The target is the preprotein translocase subunit SecB from Morganellaceae.

Target sequence: MTKSLIDTAKKKLNLVNVVMKNGSFAINSDLKATFIEEEFGDGRNTETQTMCGVIQAYPLIAKDESQYAYIFEFEAAVRILSKDDEDNEIIIFMINGLFEVSYNSKEKLREEELKAFANAQVAFDAWPYWRSFVHESCSKMGTPRLRIGGYIPNSN

Starting minibinder sequence: MLEAIIQIGKNGFIFYDKKKNEVIVYVNGKLKAKKAFDSQNAALIFAFLILSGYSEEEAEKIVEEKKDEPEIQISTPSGTLILYPDGRVKIFFK

In silico complex, binder last:
Amino acid sequence: MTKSLIDTAKKKLNLVNVVMKNGSFAINSDLKATFIEEEFGDGRNTETQTMCGVIQAYPLIAKDESQYAYIFEFEAAVRILSKDDEDNEIIIFMINGLFEVSYNSKEKLREEELKAFANAQVAFDAWPYWRSFVHESCSKMGTPRLRIGGYIPNSN
Amino acid sequence: MLEAIIQIGKNGFIFYDKKKNEVIVYVNGKLKAKKAFDSQNAALIFAFLILSGYSEEEAEKIVEEKKDEPEIQISTPSGTLILYPDGRVKIFFK
Repeated sequence: MTKSLIDTAKKKLNLVNVVMKNGSFAINSDLKATFIEEEFGDGRNTETQTMCGVIQAYPLIAKDESQYAYIFEFEAAVRILSKDDEDNEIIIFMINGLFEVSYNSKEKLREEELKAFANAQVAFDAWPYWRSFVHESCSKMGTPRLRIGGYIPNSN
Repeated sequence: MLEAIIQIGKNGFIFYDKKKNEVIVYVNGKLKAKKAFDSQNAALIFAFLILSGYSEEEAEKIVEEKKDEPEIQISTPSGTLILYPDGRVKIFFK
């Protein structure tokens, strides 16, 4: 049922642009970046946690009655955790990205169509930009490379 | 227009409708819960816990314990929910 809504929305919406509006990465300020690869590079005793989702969809912006713009903000993040000497959870490093994903359409979409689309296609369209930012961020931090796999849509 | 937060997990997702304070939670393609609350924090705590495998009864108990805290962080075997005072939401999955 949700899959037919996604298919309908995909026929109407054309991707215009993906822009990273905000990007950040940080190493835990209590750690020495020089030793992160040595201490954590093999992934032993580390945990990777990820986040992604659409956090905002802007109102319909009509150029005229035959052209509509739909704009979504997609956020993704990854953080790497470990344990300190006292078995307390600590964050080693974290990467965040906020993306504006823009579409146009010749037709106005229903709210349920936009919900289904945002749940699946918006993330898919932003994902290559997210993967690239993660790769770049790890390179700049000198941390072990994080491999963000291809986007796998949720089943309906 | 669409005013919602959609959080995508490995095997499910949370859809939060800001106008209704209503969450819909899917796990493995099945609807697990649909419920409205008095606040965004209550709704998102509940949804995260359902996605994490809690029963509705268990989730509602924790909602009542936590919903009024100025900044909320809840960790489960499935991940971590962080709700900031300014309305930002982060849901990390393991």

Every structure and binding outcome here came from a computed prediction, not a measurement.

## Candidate 1: L2I and E3D

The binder's N-terminal loop received L2I and E3D. L2 had rested against target A57 and K115, while E3 had no lasting partner. Predicted binding was essentially unchanged, so the starting design remained the current lead. I2 kept both contacts and added target L114, and D3 only grazed target Q56. Both mutations preserved side-chain character, which probably explains the tolerance.

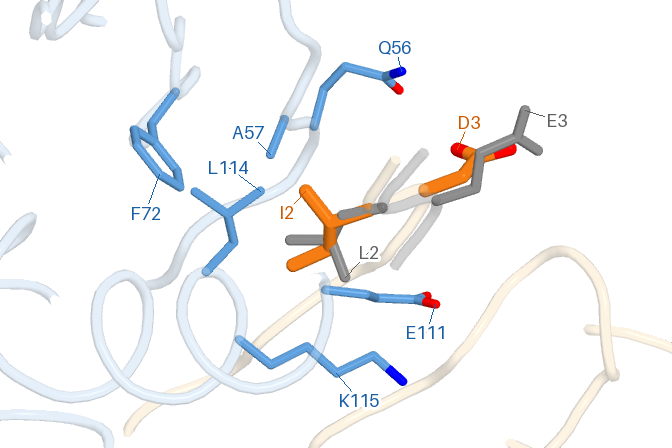
L2I and E3D, with old side chains in gray, new ones in orange, and target residues including Q56, A57, L114 and K115 in blue. These views use one predicted model apiece and draw its polar contacts as dashes; the description keeps to bonds found in a majority of the models.

## Candidate 2: A4I and F13V

A4I enlarged a first-strand residue that had skimmed target V54, I55 and Q56, and F13V shrank a second-strand residue that had leaned on target N119. The predicted gain was large, and this became the current lead.

I4 added light contact with target A57 and K115, while V13 met target N156. Binder L2 gained a backbone hydrogen bond to target A57, and binder I6 traded packing on target N119 for V54. Redistributing bulk may have seated the first strand better, though neither mutation was tested alone.

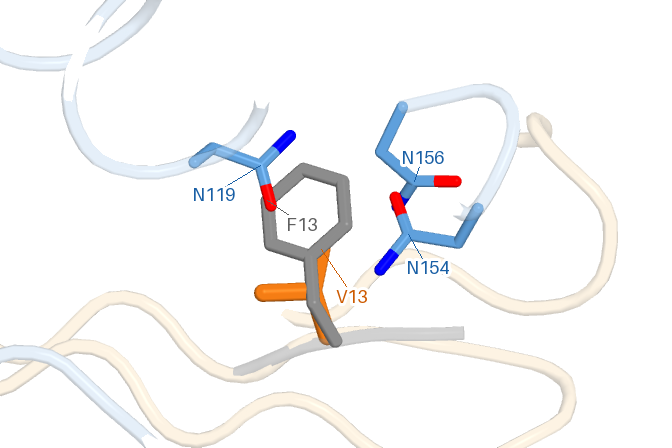
F13V beside target N119, N154 and N156.

## Candidate 3: V13I and Y26H

V13I and Y26H altered binder residues that both touched target N156. Predicted affinity fell. I13 lay against target N119 and N154 instead, H26 had no steady partner, and binder F15 left target N119. Losing the packing around target N156 may have outweighed the new contacts.

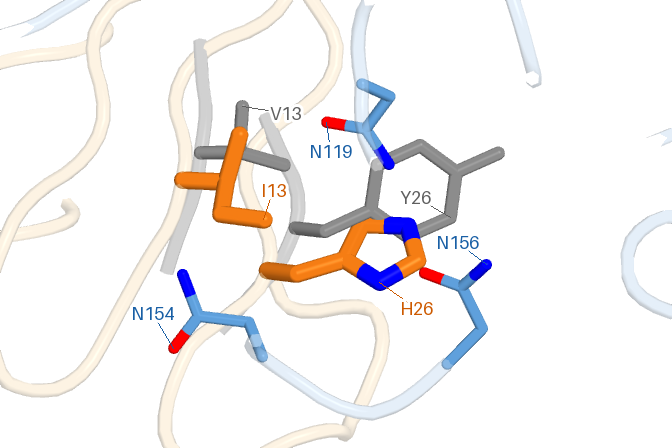
V13I and Y26H near target N119, N154 and N156.

## Candidate 4: I8Q and F93Q

I8Q and F93Q changed residues whose backbones hydrogen-bonded to target C52 and T50, respectively; I8 also packed against target C52 and G53. Predicted binding held steady, and neither mutation was kept. Both backbone bonds survived, and Q8 added hydrogen bonds to target N119 and Y151. Polar groups must shed water to form such bonds, which may explain the lack of net benefit.

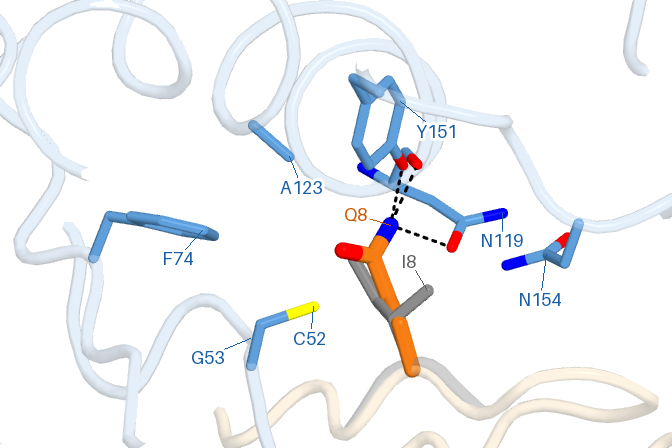
I8Q among target residues including C52, G53, N119 and Y151.

## Candidate 5: L2I and Q7E

L2I returned, now with Q7E. L2 had contacted target A57, E111 and L114, while Q7 had brushed target M51, C52, G53 and I55. The pair was predicted to weaken binding. I2 retained the backbone bond to target A57, but E7 skimmed only target C52 and G53, and binder I6 lost its packing on target V54. The earlier tolerance of L2I casts suspicion on Q7E, although the background differed.

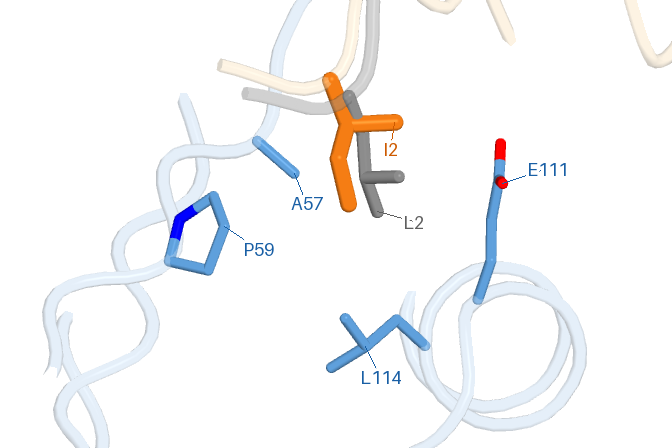
L2I with target A57, P59, E111 and L114.

## Candidate 6: K18E and K90M

K18E and K90M replaced lysines. K18 had lightly touched target I55 and Q56; K90 had lain against target M51 and formed a salt bridge with target E75. Predicted affinity fell sharply.

E18 had no stable contact, and M90 packed against target M51 and M94 without the salt bridge. Binder L2 also lost its backbone bond to target A57. Methionine mimics lysine's greasy stem but not its charge, a plausible cost, though K18E may have contributed.

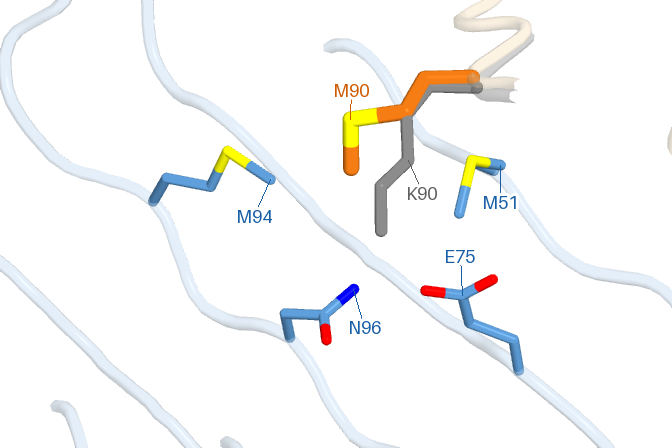
K90M near target M51, E75, M94 and N96.

## Candidate 7: Q7R and K18L

Q7R and K18L changed residues with only glancing contacts, Q7 around target M51 to I55 and K18 at target I55 and Q56. Predicted binding was reduced. R7 packed against target M51 and formed a salt bridge with target E75, while L18 made no lasting contact. These contacts do not readily explain the loss.

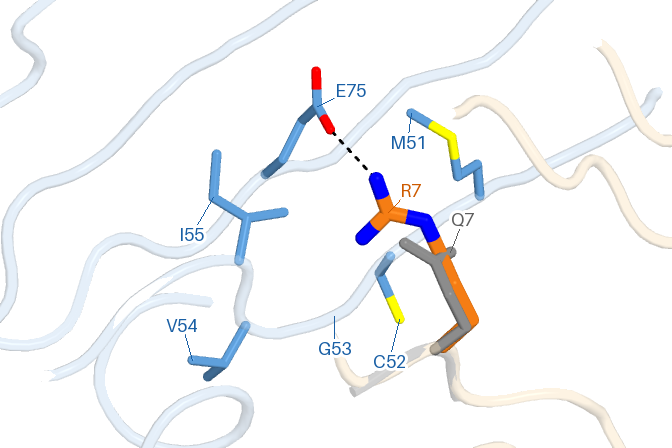
Q7R alongside target M51 to I55 and E75.

## Candidate 8: I8K and K90L

I8K replaced the residue bonded to target C52's backbone, and K90L replaced the partner of target M51 and E75. The result was a predicted loss. K8 gave up the backbone bond and merely grazed target N154, while L90 kept target M51 but could form no salt bridge. Either disrupted strand pairing or the missing charge pair could be responsible.

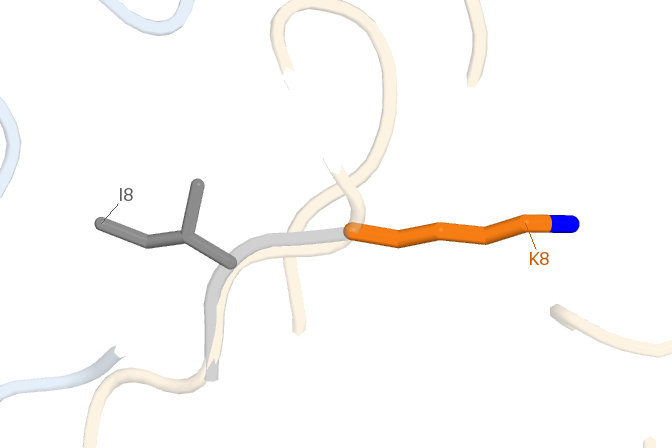
I8K, with the old binder laid onto the new pose and no target residue near enough to draw.

## Candidate 9: S75K and F93Q

S75K was combined with F93Q. Binder S75 had no steady contact, and F93 had paired with target T50 through its backbone. Predicted binding improved, and both mutations passed into the current lead.

K75 formed a salt bridge with target E89, Q93 kept the backbone bond, and the backbones of binder G9 and G12 gained hydrogen bonds to target N154. Since F93Q had belonged to a neutral pair, the new charge seems the likelier cause, but it was not isolated.

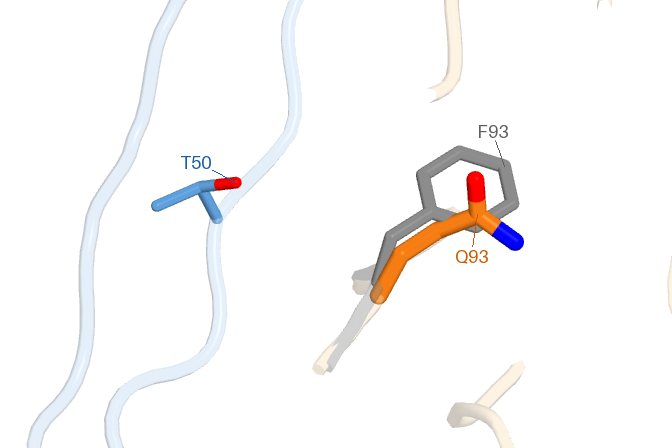
F93Q opposite target T50.

## Candidate 10: I5T and Q7E

The first strand received I5T and Q7E. I5 had sat loosely by target V54 and I55, and Q7 by target C52, G53 and I55. A large predicted loss followed. T5 and E7 made backbone bonds to target V54 and C52, the partners of binder I6 and I8 in the current lead, and binder I4 left target K115. This suggests that the strand slipped into a less favorable register.

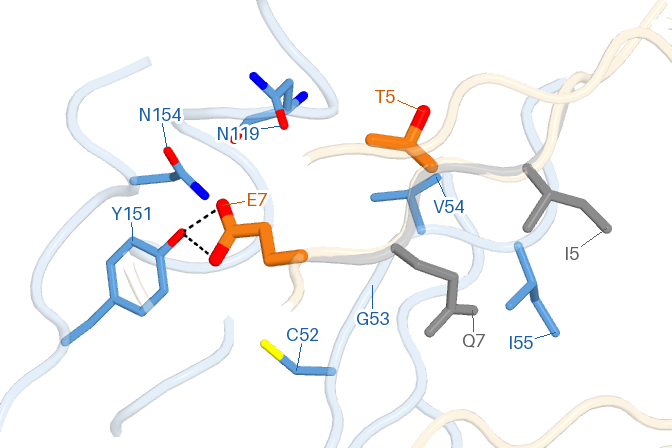
I5T and Q7E with target residues including C52, V54, N119 and Y151.

## Candidate 11: K75R

K75R alone altered the binder's salt-bridge partner for target E89. Predicted affinity rose, making this the current lead. R75 bridged to both target E47 and E89, although binder K94 lost its own salt bridge to E47. Binder T80 gained a hydrogen bond to target Q49, and binder I8 reached target N119. Arginine's broad charged group probably spans these glutamates better than lysine's compact tip.

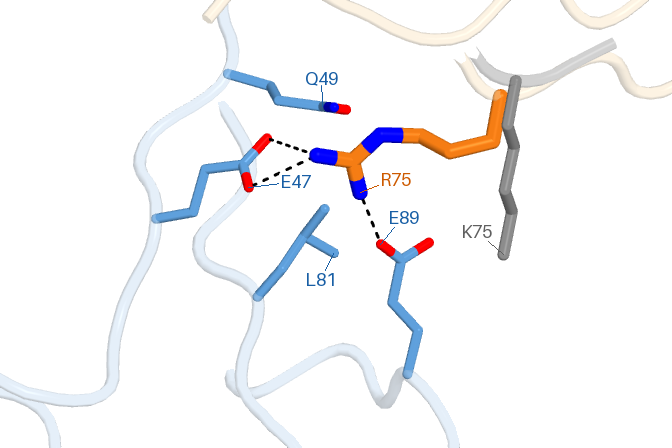
K75R amid target E47, Q49, L81 and E89.

## Candidate 12: I4N

I4N put a polar amide where isoleucine had packed against target K115. It was predicted to weaken binding. N4 hydrogen-bonded to target E111 instead, and binder I6 lost contact with target A118. Nonpolar packing against this target helix was apparently worth more than the new hydrogen bond.

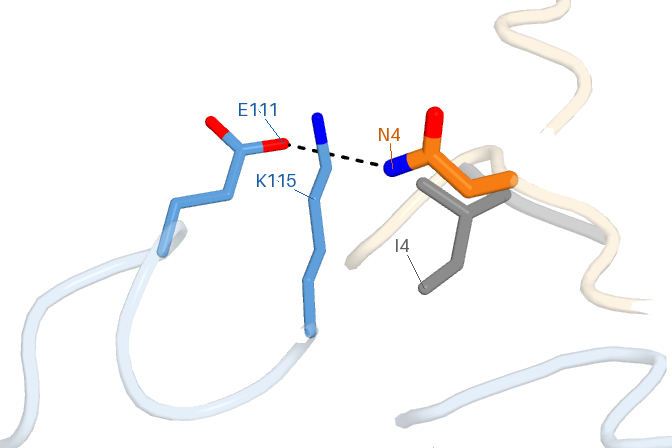
I4N beside target E111 and K115.

## Candidate 13: R75L and F92R

R75L removed the charge facing target E47 and E89, and F92R replaced a ring nestled among target Q49, T50, M51, A77 and R79. Predicted binding was greatly reduced. The binder could not be placed reliably, so its new contacts are unknown. Lost salt bridges, lost aromatic packing and a positive charge beside target R79 are all plausible causes.

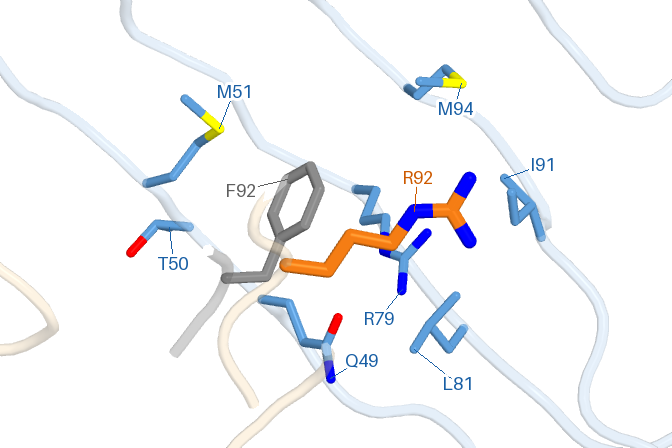
F92R laid onto the earlier design's pose, near target residues including Q49, T50, M51 and R79.

## Candidate 14: I6T and F92S

I6T and F92S introduced small hydroxyl side chains. I6 had paired with target V54 and packed against target A118 and N119, while F92 had covered the patch around target M51 and A77. Predicted affinity dropped steeply, and no trustworthy arrangement emerged. Stripping hydrophobic bulk from both places probably removed too much packing, though their shares cannot be separated.

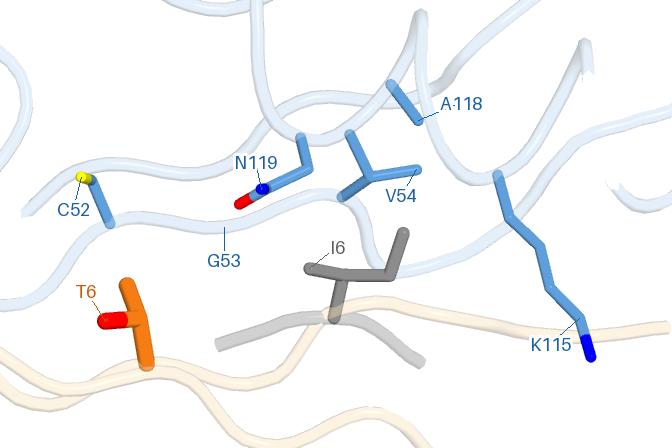
I6T laid onto the earlier design's pose, with target residues including V54, A118 and N119.

## Candidate 15: K94Y

K94Y changed the binder's last residue, which had rested against target E47. The predicted loss was large. Y94 touched target E47 and Q49 and hydrogen-bonded to the latter, while binder T80 lost its bonds to target Q49 and R79. Tyrosine may have disrupted that network, and it also removed a positive charge from an acidic neighborhood.

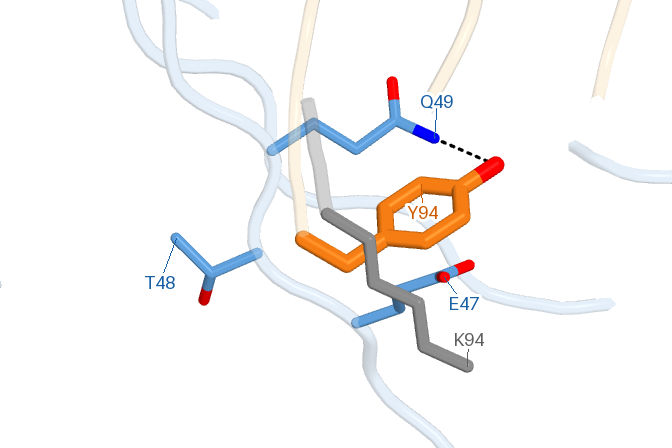
K94Y next to target E47, T48 and Q49.

## Candidate 16: I91V and F92R

I91V trimmed a binder residue lightly touching target T50 and M51, and F92R again replaced the ring between target Q49, M51 and R79. Together they were predicted to weaken binding severely. The modelled placement was too uncertain to interpret. Every candidate lacking F92 shared this fate, pointing to the ring as an anchor, although each carried another mutation.

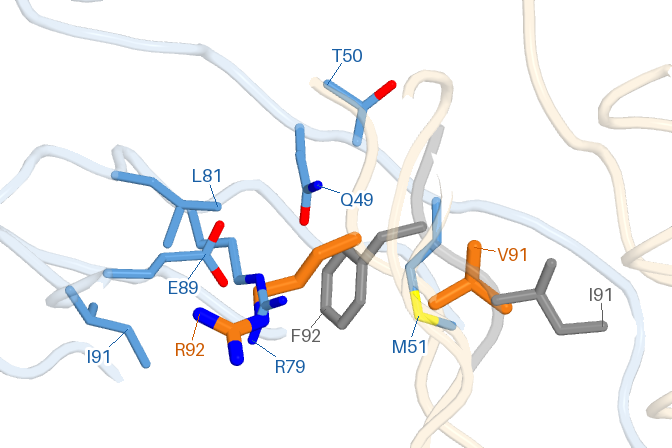
I91V and F92R laid onto the earlier design's pose, by target residues including Q49, T50, M51 and R79.

## Candidate 17: I5L

I5L exchanged isomers at a position in slight contact with target V54 and I55. Predicted binding stayed about the same, and the mutation was not retained. L5 brushed the same residues, while binder K18 gained a hydrogen bond to target I55 and binder G12 lost one to target N154. A similar hydrophobic side chain seemed sufficient here.

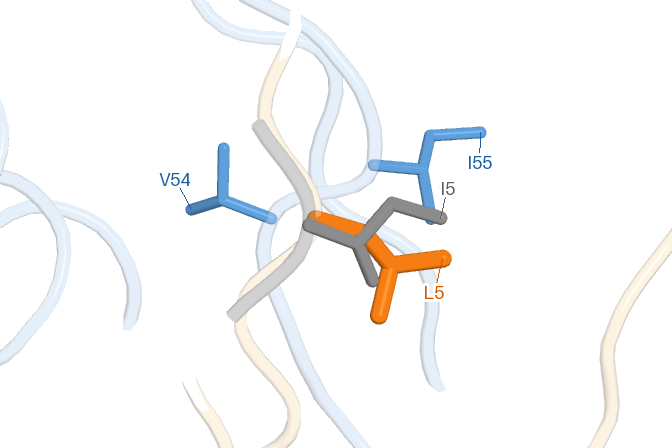
I5L beside target V54 and I55.

## What the predictions favor

The best design was candidate 11, carrying A4I, F13V, S75R and F93Q relative to the start. Its interface was confidently modelled, and its predicted binding was greatly improved.

Final sequence: MLEIIIQIGKNGVIFYDKKKNEVIVYVNGKLKAKKAFDSQNAALIFAFLILSGYSEEEAEKIVEEKKDEPEIQIRTPSGTLILYPDGRVKIFQK

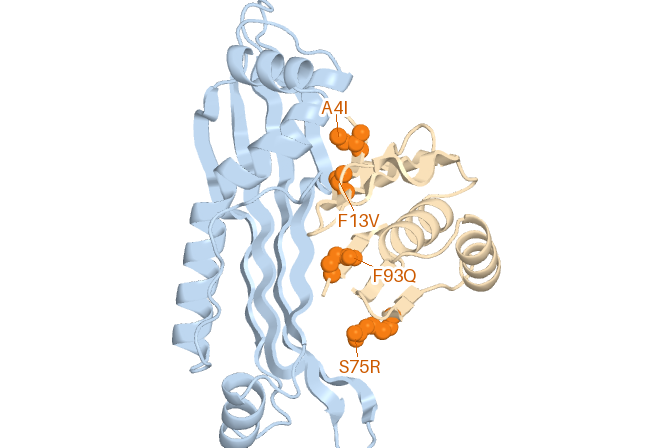
The final complex, with the target pale blue, the binder pale orange, and the side chains from A4I, F13V, S75R and F93Q as orange spheres.

The predictions favor a binder that pairs its backbone along the target's T50 to A57 strand, through binder positions 93, 8, 6 and 2. Side chains had some freedom at 2, 8 and 93, with glutamine tolerated at the latter two. Hydrophobic I4 and I6 appear suited to the target helix bearing K115, A118 and N119, and aromatic F92 to the patch around target M51, A77 and R79. A small valine at 13 was favored in company with I4.

Positive charge is favored at particular sites: binder R75 between target E47 and E89, K94 near target E47, and probably K90 opposite target E75. The predictions argue against removing those charges, replacing F92, making positions 4 to 6 polar, or putting charges at 7 and 8, though much of that evidence came from paired mutations. An added hydrogen bond or salt bridge did not by itself ensure a predicted gain.